Substitutions in a nanobody directed at a RelE/ParE family toxin

The target is a type II toxin-antitoxin system RelE/ParE family toxin from Parabacteroides.

Target sequence: MAYQVKWMPNAQSQRKEILYYGLQAFGLNAARKMRESIIHMADLLERNPYMGMQEPLLSHYTYTYRSFVFHANYKLVYRVDEATYTIIVVAIWDTRREPKSLANDIDL

Starting nanobody, numbered sequentially along the chain: QVQLQESGGGLVEAGGSLRLSCLGSGLKLLNIWVGWFRQAPGKEREFVASIYKNQSSINYADSVKGRFTISRDNAKNTVYLQMSSLKPEDTAVYYCAGFGIFEALVWGQGTQVTVSS

Nothing here rests on binding measurements; every structure and effect is predicted.

The first variant carries N59L in the binder's CDR2, and the predicted change in binding is a large decrease. In the starting design, N59 hydrogen-bonds to the backbone of target loop residues Y50, M51 and G52 and rests against M53. The variant cannot be placed on the target with confidence. Leucine is similar in size but has no amide, so it probably leaves those backbone groups without a partner. The starting design remains the incumbent, the best so far and the basis for each new variant.

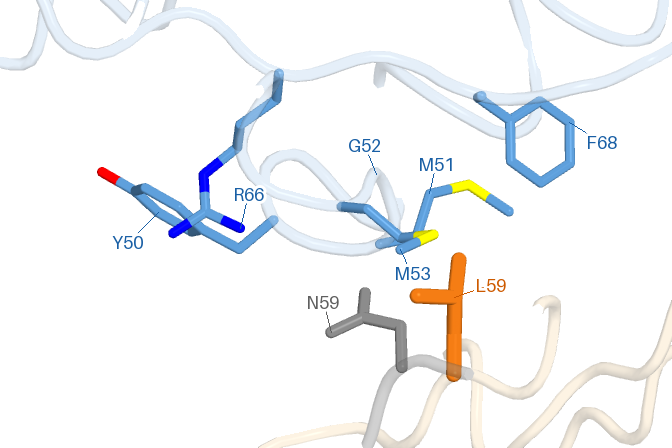
N59L near target Y50, M51, G52 and M53, with the old side chain in gray, the new one in orange and target residues in blue. Dashes in these pictures mark polar contacts in a single prediction; only those that persist from model to model count as bonds in the text.

Next comes L105P in CDR3; relative to the incumbent, predicted binding deteriorates sharply. L105 lies against H40 and L44 on a target helix, whereas the variant has no reliable pose. Proline shortens the side chain and constrains the backbone, and either change could disturb the fit.

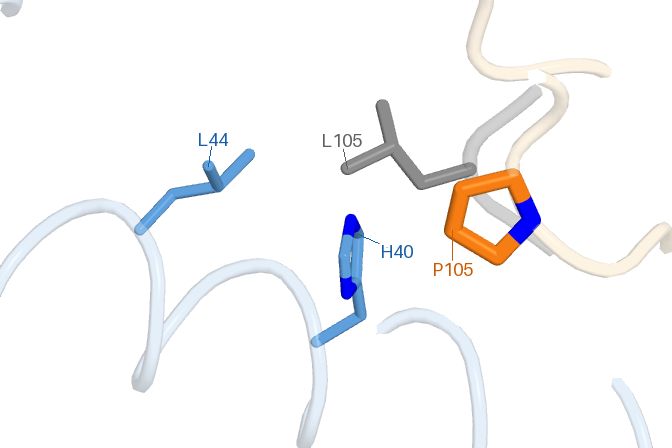
L105P beside target H40 and L44.

When L105I is modeled, the complex is strongly destabilized. Again no dependable pose emerges. Isoleucine matches leucine in size and hydrophobicity but branches closer to the backbone. Together with the proline result, this suggests that the surface at target H40 and L44 suits the particular shape of leucine, and L105 stays.

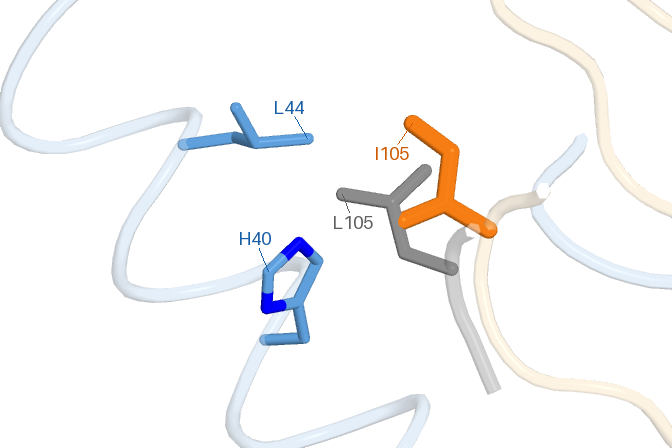
L105I with target residues H40 and L44.

What N31W, in CDR1, does to predicted binding is weaken it. N31 has no consistent contact with the target, and the tryptophan variant's placement is uncertain. The contacts do not explain the loss, and the substitution is dropped.

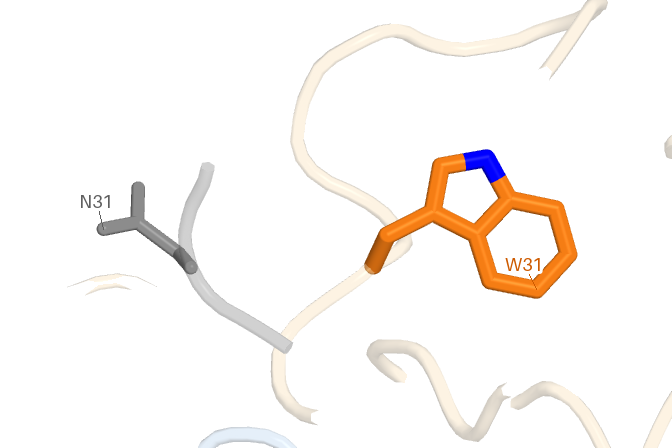
N31W, with the variant superposed on the earlier design's pose and no target residue near enough to draw.

For Y52P in CDR2, the computed change in binding is a steep decrease. Y52 packs against target strand residue V69 and hydrogen-bonds to the backbone of A72. The variant yields no trustworthy pose. Proline removes the aromatic ring and may also distort CDR2, so the cause cannot be narrowed to one interaction.

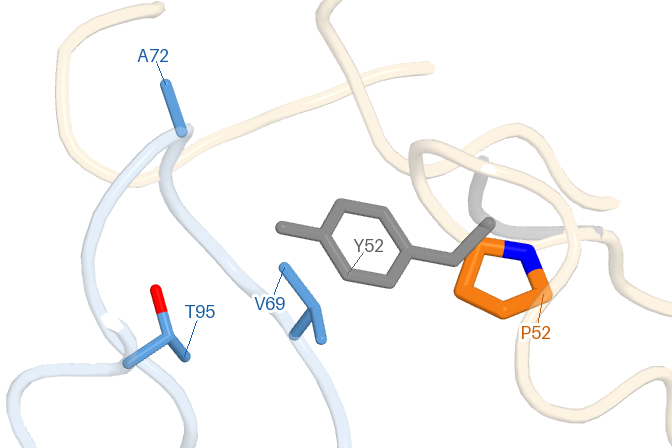
Y52P near target V69 and A72, with the variant superposed on the earlier design's pose.

With G100P in CDR3, predicted binding deteriorates relative to the incumbent. G100 makes no stable target contact in this design, and the variant's pose is unresolved. Glycine permits backbone angles that proline forbids, so the cost may lie in the shape of the loop. Glycine is retained.

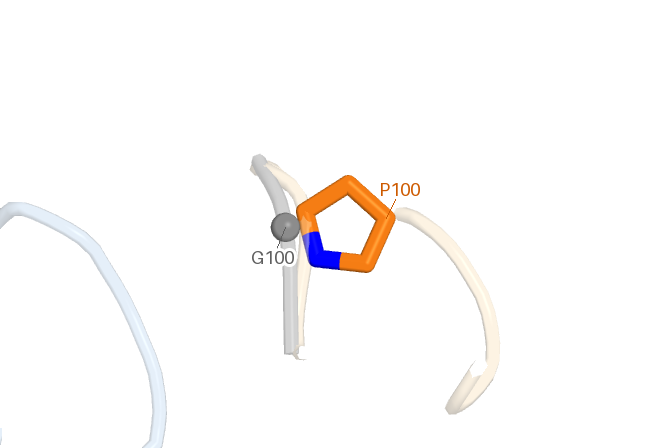
G100P, with no target residue close enough to be shown.

Modeling A104Y, also in CDR3, gives a much less stable complex. A104 only grazes target helix residues K33, E36, S37 and H40, and the tyrosine variant has no well-defined placement. A plausible reading is that alanine sits too near the helix to leave room for a ring.

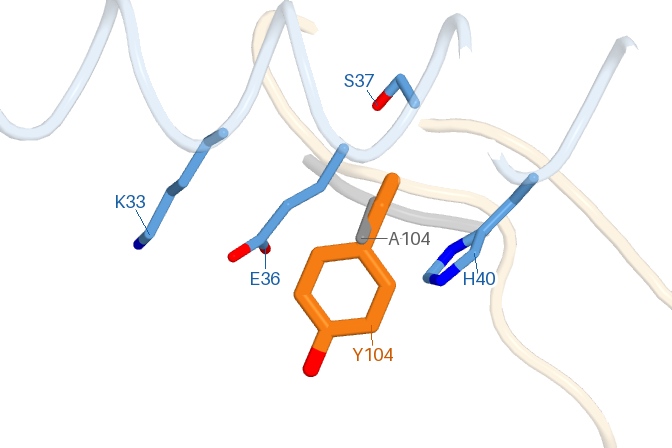
A104Y alongside target K33, E36, S37 and H40.

The predicted effect of N59Q is to weaken binding. The model finds no convincing pose, although the drop is smaller than with leucine. Glutamine keeps the amide that bonds to the backbone of target Y50, M51 and G52, but carries it one carbon farther out. The position therefore seems to need both the chemistry and the length of asparagine.

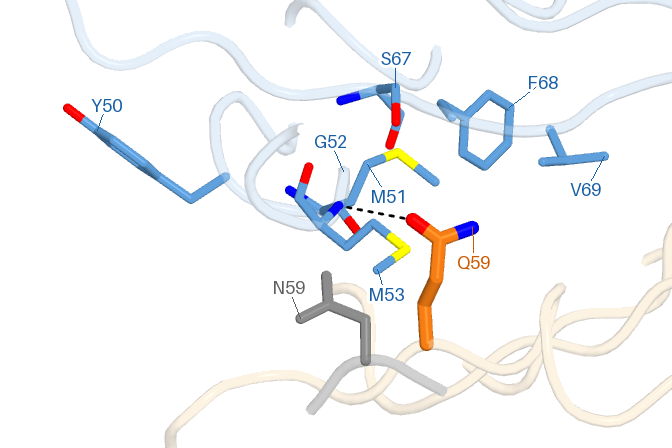
N59Q near target Y50 through M53 and S67 through V69.

For F99Y in CDR3, the prediction is a large decrease in binding. F99 packs against target S37, M41, F68 and F70, between the helix and the strand, while the variant cannot be positioned reliably. The added hydroxyl probably finds too little room, or no hydrogen-bond partner, in these largely nonpolar surroundings. The starting design is still the incumbent.

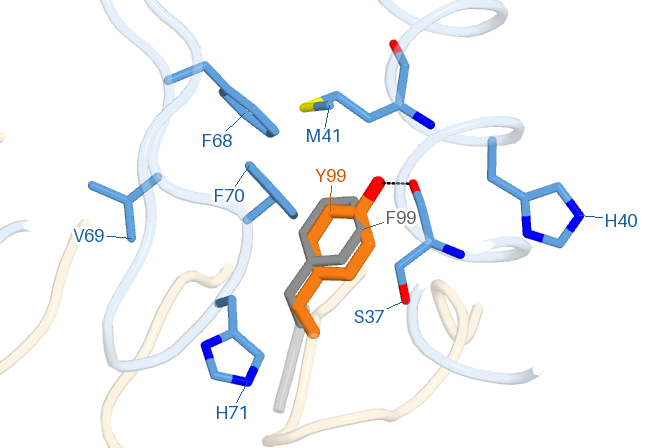
F99Y among target residues including S37, M41, F68 and F70.

The next substitution is I101L in CDR3; relative to the incumbent, predicted binding improves greatly. I101 packs only against target A72. L101 instead nestles among target I18, M34, F70, H71 and Y74, and its backbone hydrogen-bonds to S37 and to the backbone of F70. Elsewhere, binder Y52 gains contact with target F70 and H71, and binder F99 gives up target S37 and gains M51.

Moving the side-chain branch one carbon outward apparently lets residue 101 enter a mostly hydrophobic pocket between the target's helices and strands, drawing the CDR3 backbone into hydrogen-bonding range. The I101L variant becomes the incumbent.

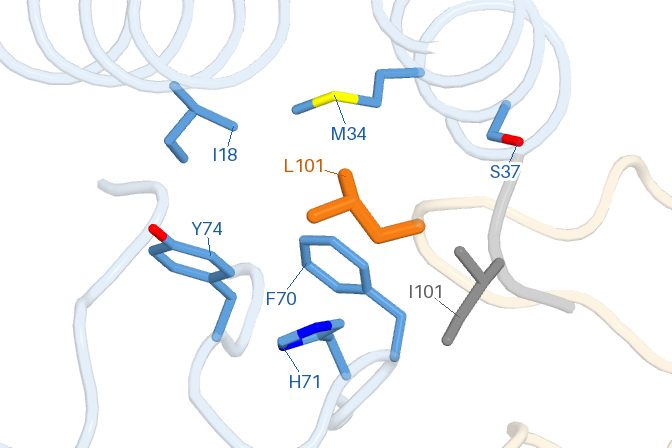
I101L with target I18, M34, S37, F70, H71 and Y74, the earlier binder superposed on the variant's pose.

When G100L is modeled on this background, the complex is severely destabilized. In the incumbent, the backbone of G100 now hydrogen-bonds to target S37; the leucine variant has no credible pose. A side chain here may prevent the loop from lying so close to the target, or from adopting the required bend.

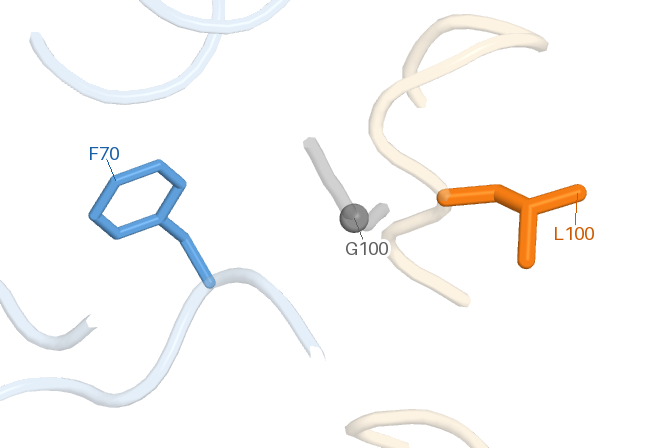
G100L next to target F70.

What S57N, in CDR2, does to predicted binding is strengthen it. Serine and asparagine alike only brush target M53 and V69, so the contacts offer no explanation for the gain. This variant, carrying both I101L and S57N, becomes the incumbent.

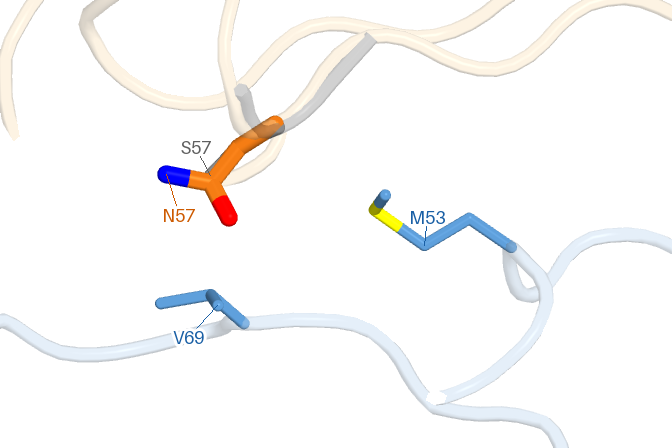
S57N near target M53 and V69.

The computed change in binding for Y52H is a large decrease. Like tyrosine, histidine packs against target V69, F70 and H71, but the hydrogen bond to the backbone of A72 is gone. Its ring is also smaller and more polar, and may cover this stretch of strand less well. This variant alone cannot separate the two possibilities, and Y52 is kept.

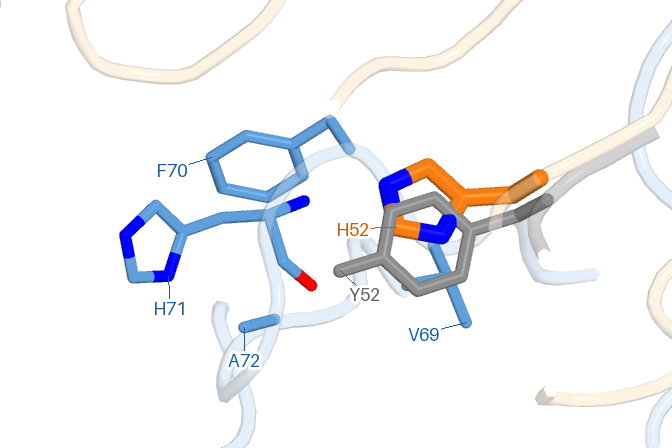
Y52H beside target V69, F70, H71 and A72.

With E103Q in CDR3, predicted binding persists essentially unchanged. In the incumbent, E103 makes only glancing contact with target S37. The backbone of Q103 hydrogen-bonds to that residue, and the backbone of binder L105 gains a bond to target H40, yet these bring no clear benefit. The negative charge appears dispensable, but the incumbent stands.

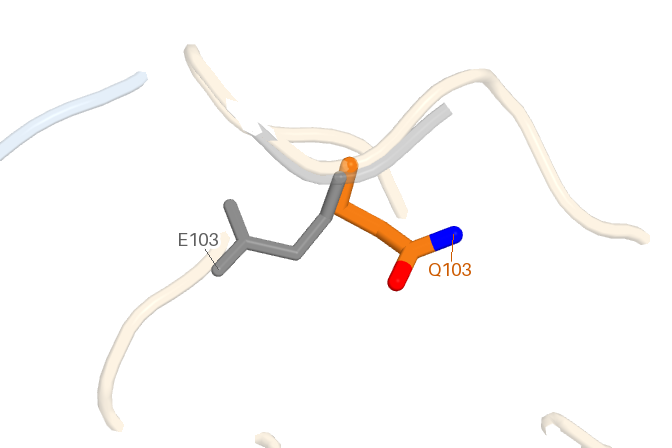
E103Q, with no target residue within drawing distance.

When G100N is modeled, the complex is heavily destabilized. The backbone hydrogen bond from G100 to target S37 is lost, and N100 merely skims S37 and F70. Binder L101 trades target I18 for I38, and binder F99 loses target M51. The asparagine thus seems to shift the key side chains on either side of it. Since proline, leucine and asparagine all fare poorly, the likely virtue of glycine is its small size and backbone freedom.

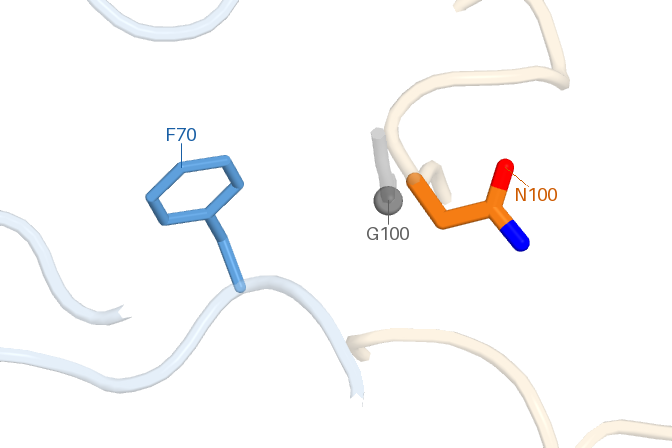
G100N beside target F70.

What N57I does to modeled binding is weaken it greatly. Where N57 lightly touches target M53 and V69, I57 packs against V69. Binder Y52, however, loses target F70 while gaining A72, binder N59 loses its bond to the backbone of target Y50, and binder F99 loses target M51. The branched, nonpolar side chain may make its own contact at the expense of its neighbors' alignment. N57 stays.

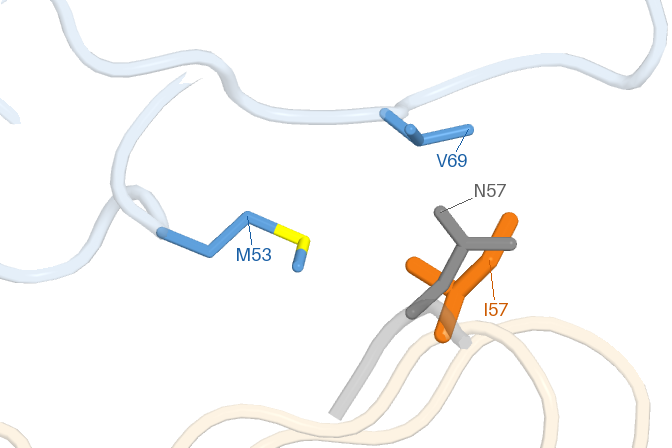
N57I with target residues M53 and V69.

For E103R, the predicted change in binding is a sharp decrease. Arginine, like glutamate, scarcely reaches target S37, but contacts disappear elsewhere: binder W33 with target F68, binder F99 with target M51, and binder L101 with target I18. Because neutral glutamine is tolerated, the likelier culprit is arginine's positive charge or length, not the loss of the acid. The local contacts do not show which.

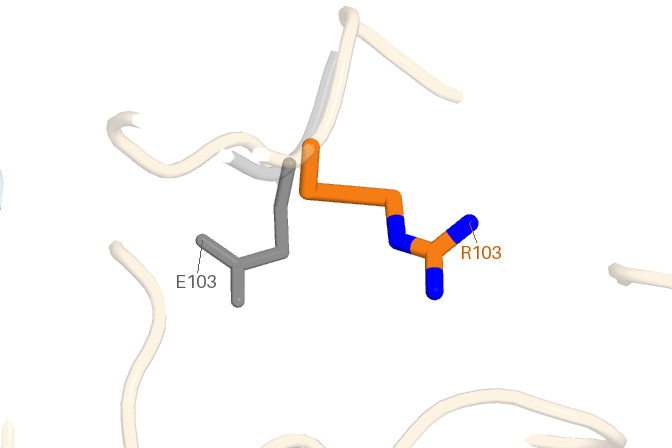
E103R, with no target residue near enough to appear.

With Y52F, predicted binding stays about level with that of the incumbent. F52 still packs against target V69, F70 and H71, and it packs against A72 in place of the hydrogen bond. The hydroxyl therefore appears optional, which suggests that the histidine variant suffers mainly from its smaller, more polar ring. With no clear gain, tyrosine is retained.

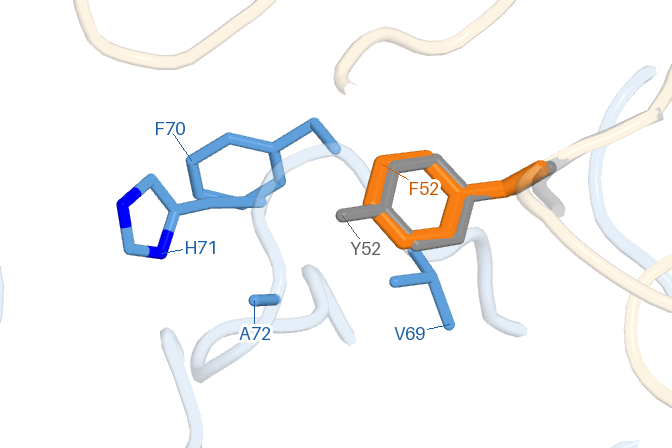
Y52F along target V69, F70, H71 and A72.

When F99A is modeled, the complex is greatly destabilized. In the incumbent, F99 packs against target M41, L44, M51, F68 and F70, whereas the alanine variant has no secure pose. Removing the ring presumably leaves a hydrophobic cavity. Taken with the tyrosine result, this points to a site that fits phenylalanine closely.

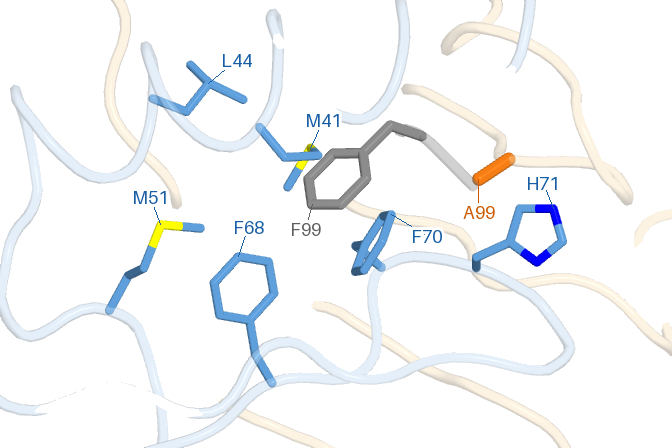
F99A amid target M41, L44, M51, F68, F70 and H71.

The best design overall is the starting nanobody with I101L and S57N. Its interface is modeled with confidence, and it is predicted to bind far better than the start.

Final sequence: QVQLQESGGGLVEAGGSLRLSCLGSGLKLLNIWVGWFRQAPGKEREFVASIYKNQSNINYADSVKGRFTISRDNAKNTVYLQMSSLKPEDTAVYYCAGFGLFEALVWGQGTQVTVSS

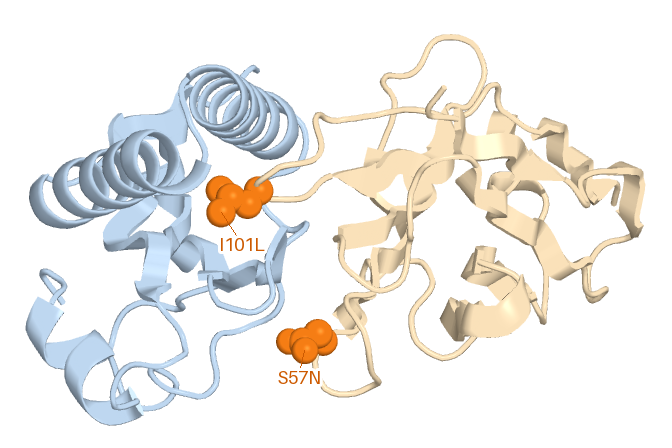
The whole final complex, with the target in pale blue, the binder in pale orange and the side chains that differ from the start as orange spheres.

Against this target, the predictions favor a CDR3 that sets closely fitting hydrophobic side chains between the helices and strands. Binder position 99 calls for phenylalanine against target M41, L44, M51, F68 and F70, and position 101 for leucine among target I18, M34, F70, H71 and Y74. Glycine is preferred between them, with its backbone bonded to target S37, and leucine at 105, against target H40. Binder W33, F37, F47, F102 and W107 add further packing, although no variant tests them.

In CDR2, the predictions favor tyrosine or phenylalanine at 52, lying along target V69 to H71, and asparagine at 59, bonded to the backbone of target Y50 to G52. At 57, asparagine does better than serine and much better than isoleucine. They disfavor proline at 52, 100 or 105, histidine at 52, a side chain at 100, a large ring at 31 or 104, and arginine at 103, where glutamate or glutamine serves. Even conservative exchanges at 59, 99 and 105 lower predicted binding, so shape appears to matter here as much as chemical class.